# Antibody Fv mutants against a glutaredoxin family protein

The starting design is an antibody Fv that sits across a strand, loop and helix near the C-terminus of its target, a glutaredoxin family protein. Structures and binding changes alike are predicted and scored by computer, not measured in the lab.

Target: MSTVTVTLIGKPGCHLCDDAREAIRAVIGGLPAGAPEVRVEELSILDDAELHERYVEDIPVVLVDGRQHTYWRVDQARLRTALLEEDR

Starting design: VH: EVQLVQSGAEVKKPGESLKISCKGSGYTFTTYPIGWVRQMPGKGLEWMGYILPEADNTRYSEKFKVQVTISADKSISTAYLQWSSLKASDTAMYYCARGRSDKSNHGGLAVWGQGTLVTVSS VL: DIVMTQTPLSLSVTPGQPASISCRSSQSLLGVDGYTDLHWYLQKPGQSPQLLIYEVSNRFSGVPDRFSGSGSGTDFTLKISRVEAEDVGVYYCMQDLQHPFTFGQGTKVEIK

The two are predicted to dock like this:
Amino acid sequence: MSTVTVTLIGKPGCHLCDDAREAIRAVIGGLPAGAPEVRVEELSILDDAELHERYVEDIPVVLVDGRQHTYWRVDQARLRTALLEEDR
Amino acid sequence: EVQLVQSGAEVKKPGESLKISCKGSGYTFTTYPIGWVRQMPGKGLEWMGYILPEADNTRYSEKFKVQVTISADKSISTAYLQWSSLKASDTAMYYCARGRSDKSNHGGLAVWGQGTLVTVSS
Amino acid sequence: DIVMTQTPLSLSVTPGQPASISCRSSQSLLGVDGYTDLHWYLQKPGQSPQLLIYEVSNRFSGVPDRFSGSGSGTDFTLKISRVEAEDVGVYYCMQDLQHPFTFGQGTKVEIK
């Protein structure tokens, strides 16, 4: 069994973060049978000073298995491809 | 038609401030990152940084981070490149450019302004 | 920073003959999403740059089919099957995989 973790780093009240969340959900909901199980984790820069210092200009940030996939905008086609990559 | 129209050429002295503009039309300005590219006389292209106007998020090449300020005014669909104190080495052509898609920070720079020549001489 | 190296830096071509430009990156341009973020631009004399090829091999809108791109990893090629007078200018490869985005030095193409 393979599991992929998608981490969304943002903050409450962030319009772009809401858009990213919707895009992530749409991609996950459209994955084919046999795709990895996807676990979604959300973090807020308001809860962690180190996250704030690192990411405040980049939010929303999306990590796939801890590696930065994108910032600001989520391209659903690119995220879908990242989630389906075999060599994770 | 999608266009980026830049402000006119500037002749300045070292130490003066300057703000040049890039006005976008024919598309939803706020959702596309706008980048700035420098071309020194007789030289190649250098990416300086870009801004996503919707959220005022900026990223700079480290070389330019202290040298310039990138900003935008969403109400008039305009991005800016700004110096607080010009140097002779800032003499260059400056282009603004927009990506192919408002869904990604990648995919190449599809739309370019006509360029703004900045000449700084004593 | 990813260094982009173009060869040759200058190319003089008889009209109607092919031209080939190489671009090498100091590290792979294959992203975690399986996309390769390598693009080609042409800057004609006195003009702004224009996008020719995006993501290695896709011709941008309005670009003639005599232009083609290929490559993977760190090695990329732009080919012009038959050079025309309007193709003169400086060609740049560029990566936007990671910050800072970087261009090659440019390849000047002239008609002899």

Numbering is sequential along each chain. Binder residues are marked heavy or light, and unmarked residues are the target's. The heavy loops surround Y71, W72 and R73 and reach E57, D58 and D75. The light chain rests against R67 and H69 and rings R78 with acidic side chains. Each mutant is built on and compared with the template, the best design so far.

## 1. Light G34Y + Y35F

In CDR-L1, light G34 grazes T81 and E85, while light Y35 lies against R78 and T81. The mutant ranks about level with the start, which remains the template. Light Y34 adds packing against T81 and E85 to no evident benefit. Light F35 keeps the old contacts, suggesting that the hydroxyl matters little.

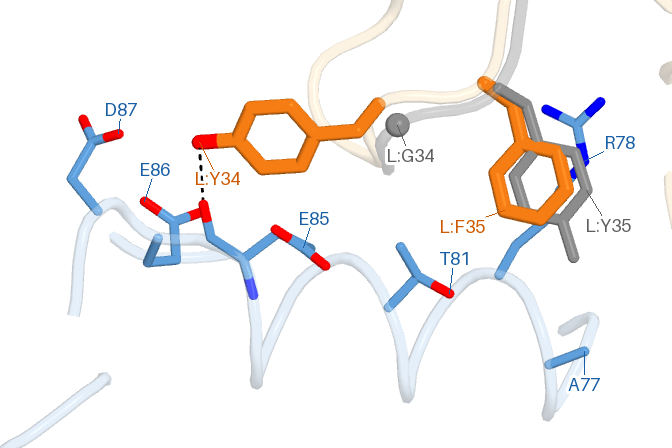
Light G34Y + Y35F beside R78, T81 and E85, with old side chains gray, new ones orange and target residues blue. Here and below, any dashes link polar atoms that lie close in one sampled model; the description keeps to bonds found in a majority of the models.

## 2. Heavy N57L + K103L

Heavy N57 in CDR-H2 hydrogen-bonds to the backbone of E57 and I59 and touches W72. Heavy K103 in CDR-H3 pairs backbone to backbone with D75. The ranking is essentially unchanged, and the template stays. Heavy L57 keeps only the W72 contact, while heavy L103 retains its backbone bond and adds packing against D75. Gains and losses may offset each other.

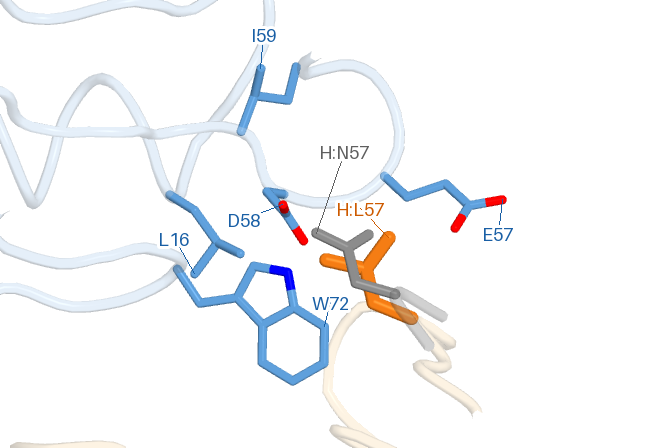
Heavy N57L beside E57, I59 and W72.

## 3. Heavy T31S + N105P

Heavy T31 in CDR-H1 rests against R73. Heavy N105 in CDR-H3 lies against Y71 and hydrogen-bonds to its backbone. This mutant is far superior by the score and becomes the template. Heavy S31 bonds to R73 through its backbone. Heavy P105 keeps the Y71 packing without the hydrogen bond, and heavy Y50 lets go of Y71. Heavy L52 gains contact with R73, as does heavy K103 with D75. Proline may stiffen CDR-H3 in a suitable shape, though either edit could account for the gain.

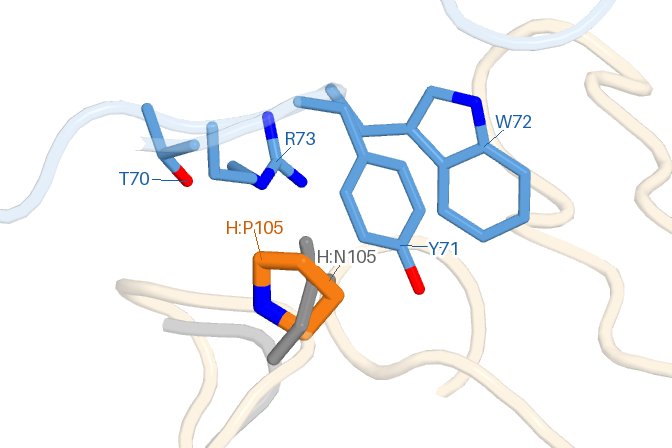
Heavy N105P beside T70, Y71, W72 and R73.

## 4. Heavy K103T + light V32S

Heavy K103 meets D75 through packing and a backbone bond, and light V32 in CDR-L1 nestles against R67 and H69. The pair ranks far worse. Heavy T103 adds a hydrogen bond to D75, but light S32 only skims the target. Lost nonpolar packing at light 32 is a plausible cause.

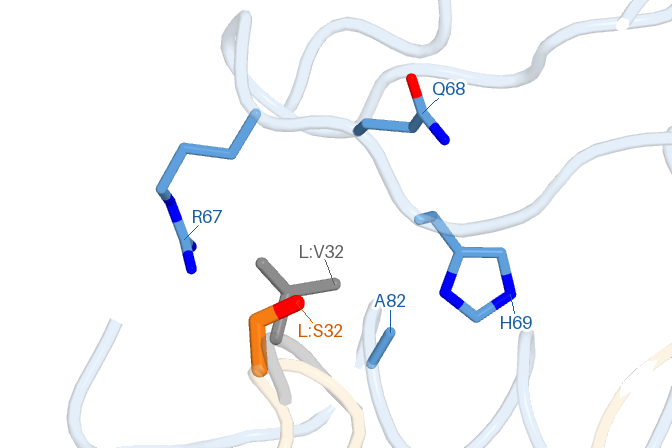
Light V32S beside R67, Q68, H69 and A82.

## 5. Heavy Y50L + L52F

Both CDR-H2 residues touch W72, and heavy L52 also reaches L16 and R73. The edits are predicted to destabilize the complex greatly. The new side chains keep the same partners, while heavy D102 loses its backbone bond to R73. Moving the aromatic bulk may spoil the fit around W72, but the contacts explain little of so large a drop.

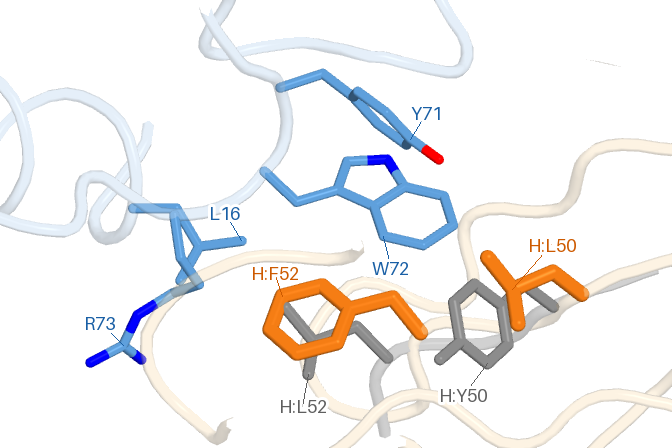
Heavy Y50L + L52F beside L16, Y71, W72 and R73.

## 6. Heavy N57V + R59H

Heavy N57 bonds to the I59 backbone, heavy R59 forms salt bridges with E57 and D58, and both lean on W72. The mutant is far inferior by the score. It cannot be placed reliably on the target, so its contacts are unknown. Histidine, shorter and mostly neutral, probably suits the acidic patch less well than arginine.

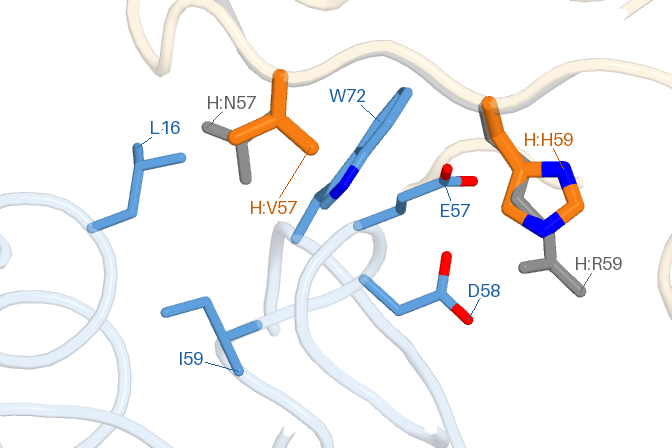
Heavy N57V + R59H overlaid on the template's pose, beside E57, D58, I59 and W72.

## 7. Heavy E54H + light V32Y

Heavy E54 in CDR-H2 makes a salt bridge with R73 but lies near the like-charged D19. Light V32 touches R67 and H69. This combination ranks far worse. Heavy H54 trades the bridge for contact with L16, heavy L52 and heavy D102 also lose their hold on R73, and light Y32 keeps only R67. Any relief of repulsion from D19 seems outweighed by the losses at R73 and H69.

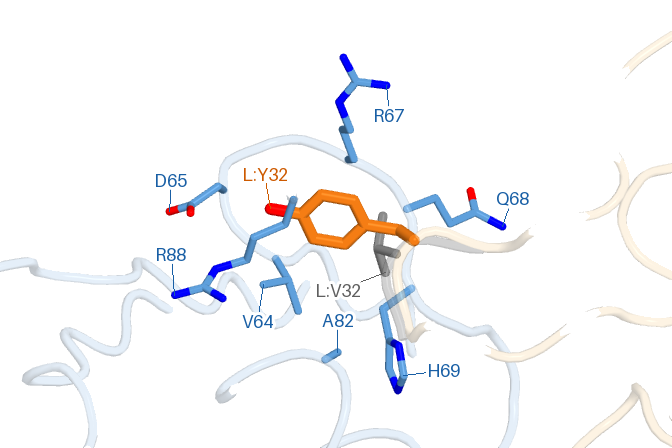
Light V32Y beside V64, R67 and H69.

## 8. Heavy H106T + light L30W

Heavy H106 in CDR-H3 brushes H69, T70, Y71 and R78, and light L30 in CDR-L1 just reaches R67. Replacing them is predicted to destabilize the complex severely. Heavy T106 has no lasting target contact, and light W30 merely grazes E85. Such faint contacts do not explain the drop, and altered loop shape is one possibility.

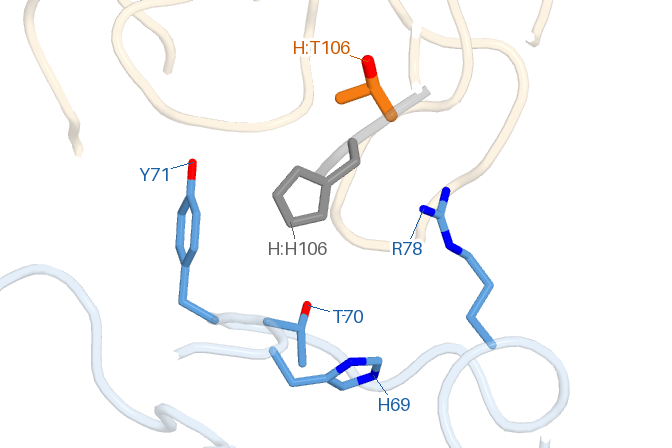
Heavy H106T beside H69, T70, Y71 and R78.

## 9. Heavy N57I + light D37W

Heavy N57 engages W72 and the I59 backbone, while light D37 in CDR-L1 forms a salt bridge with R78. The mutant ranks far worse, and its placement is too uncertain for contacts to be read. Since leucine at heavy 57 is tolerated in mutant 2, suspicion falls on the bulky, uncharged tryptophan. However, both mutants with a β-branched residue at heavy 57 lack a reliable pose, so isoleucine may contribute.

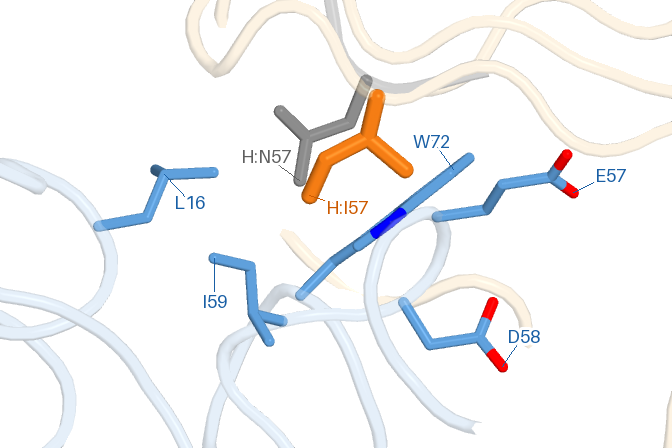
Heavy N57I overlaid on the template's pose, beside E57, I59 and W72.

## 10. Heavy R59N + light V32W

Heavy R59 pairs with the charges of E57 and D58, and light V32 sits against R67 and H69. The result is inferior by the score. Heavy N59 still touches W72 but offers the acids only neutral hydrogen bonds. Light W32 loses H69, as tyrosine does. Weaker charge pairing and an oversized ring could both play a part.

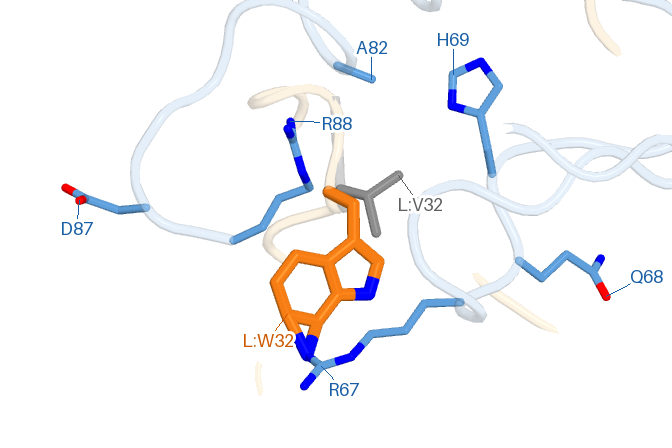
Light V32W beside R67, Q68 and H69.

## 11. Heavy P33V + H106F

Heavy P33 in CDR-H1 hardly reaches W72, and heavy H106 makes only glancing contacts, including with Y71 and R78. The mutant ranks worse. Heavy V33 now presses against W72, and heavy F106 against Y71 and R78, but heavy L52 loses L16 and heavy N57 loses its bond to I59. The added packing may come at the cost of shifting CDR-H2.

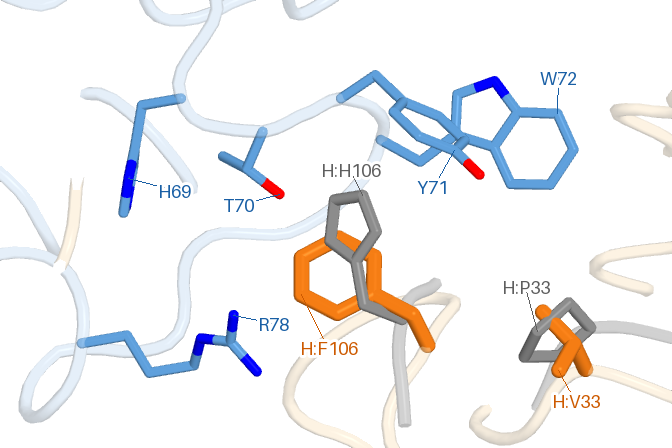
Heavy P33V + H106F beside Y71, W72 and R78.

## 12. Heavy S104K + light F101L

Heavy S104 in CDR-H3 skims T70, R73, D75 and R78, and light F101 in CDR-L3 brushes Y71. These edits are predicted to destabilize the complex. Heavy K104 lies against R78, and light L101 makes no persistent contact. Repulsion between the lysine and R78 is a likely contributor.

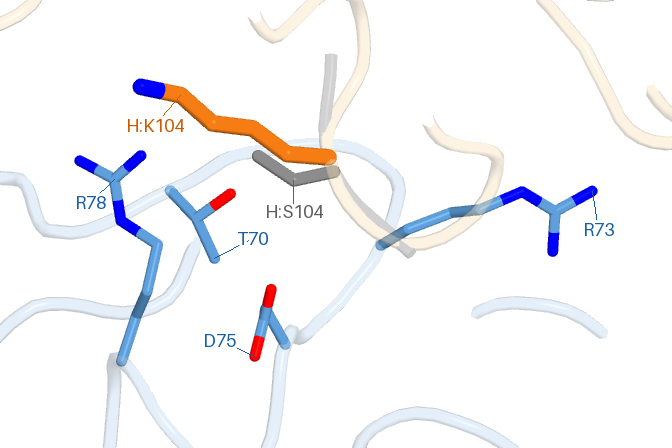
Heavy S104K beside R73, D75 and R78.

## 13. Heavy T30V + light D37E

Heavy T30 in CDR-H1 grazes R73, and light D37 bridges to R78. The mutant ranks better and becomes the template. Heavy V30 remains peripheral, light E37 keeps the salt bridge, and light L30 gains a backbone hydrogen bond to R67. Glutamate's longer reach may let CDR-L1 settle more comfortably, although neither edit is tested alone.

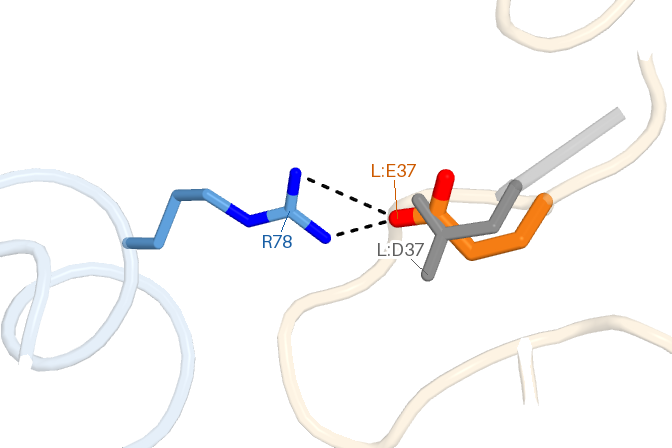
Light D37E beside R78.

## 14. Light V32I + E37D

In this template, light V32 touches V64, R67 and H69, and light E37 pairs with R78. The mutant is inferior by the score. Both new residues keep those partners, but light L30 loses its bond to R67, and heavy H106 shifts from Y71 to R78. This fits a preference for glutamate at light 37, though the larger isoleucine could also be responsible.

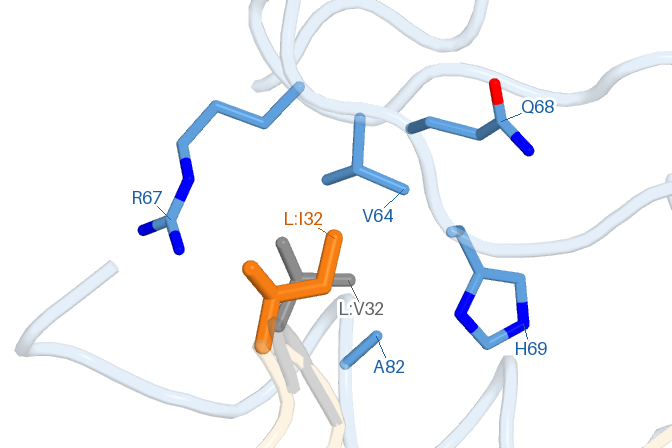
Light V32I beside V64, R67 and H69.

## 15. Heavy T58Y + S104M

Heavy T58 in CDR-H2 just reaches E57 and W72, and heavy S104 sits loosely by T70, R73, D75 and R78. The pair ranks worse. Heavy Y58 stays marginal, while heavy M104 presses against R78. Heavy R100 now lies near the like-charged R78, heavy H106 loses its Y71 packing, and light L30 loses its bond to R67. Crowding around R78 may be the cause.

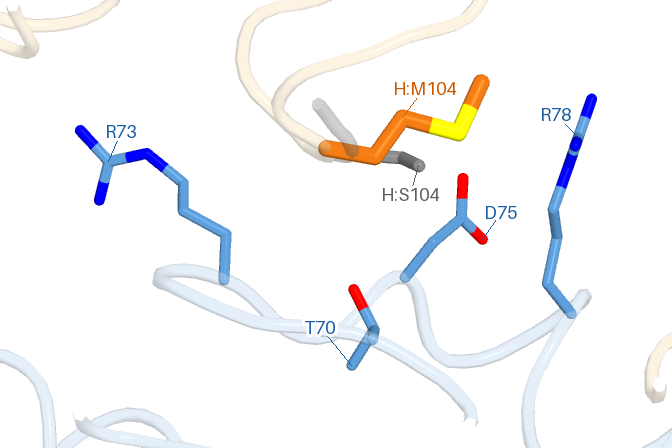
Heavy S104M beside R73, D75 and R78.

## The top-ranked design

Mutant 13 is the best of the series and ranks far better than the start, with a confidently predicted interface. It carries heavy T30V + T31S + N105P and light D37E.

Final design: VH: EVQLVQSGAEVKKPGESLKISCKGSGYTFVSYPIGWVRQMPGKGLEWMGYILPEADNTRYSEKFKVQVTISADKSISTAYLQWSSLKASDTAMYYCARGRSDKSPHGGLAVWGQGTLVTVSS VL: DIVMTQTPLSLSVTPGQPASISCRSSQSLLGVDGYTELHWYLQKPGQSPQLLIYEVSNRFSGVPDRFSGSGSGTDFTLKISRVEAEDVGVYYCMQDLQHPFTFGQGTKVEIK

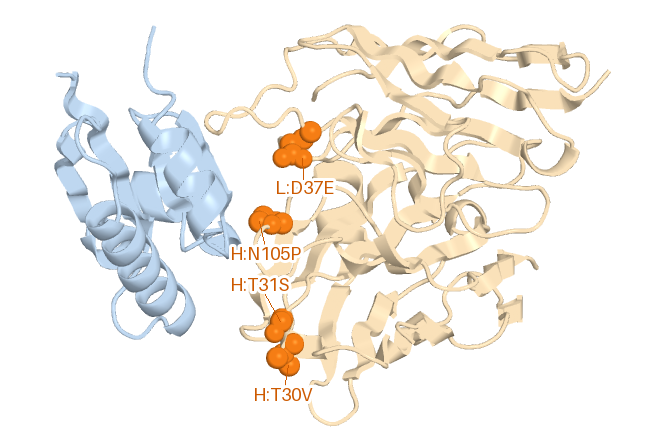
The whole final complex, with the target pale blue, the binder pale orange and side chains that differ from the start as orange spheres.

## What the predictions favor

Because the edits come in pairs, preferences at single positions are inferences. Around R78, the predictions favor acids: light D33, light E55 and light 37, probably best as glutamate. A small residue seems to suit nearby heavy 104. Charge pairing also appears important for heavy R59 against E57 and D58, and for heavy E54 against R73.

At the center, heavy Y50, L52, N57 and R59 enclose W72, while heavy P105, heavy H106 and light H99 meet Y71. Proline at heavy 105 together with serine at heavy 31 gives the largest predicted gain. Backbone bonds tie heavy S31 and heavy D102 to R73, and heavy K103 to D75. At light 32, compact, nonpolar valine appears to fit V64, R67 and H69 best.

The predictions argue against removing salt bridges, placing positive charge or extra bulk beside R78, rearranging the rings around W72, and using β-branched residues at heavy 57 or large aromatics at light 32. Extra contacts alone are a poor guide: the hydrogen bond from heavy Y50 to Y71 returns in several lower-ranked mutants and is absent from the best.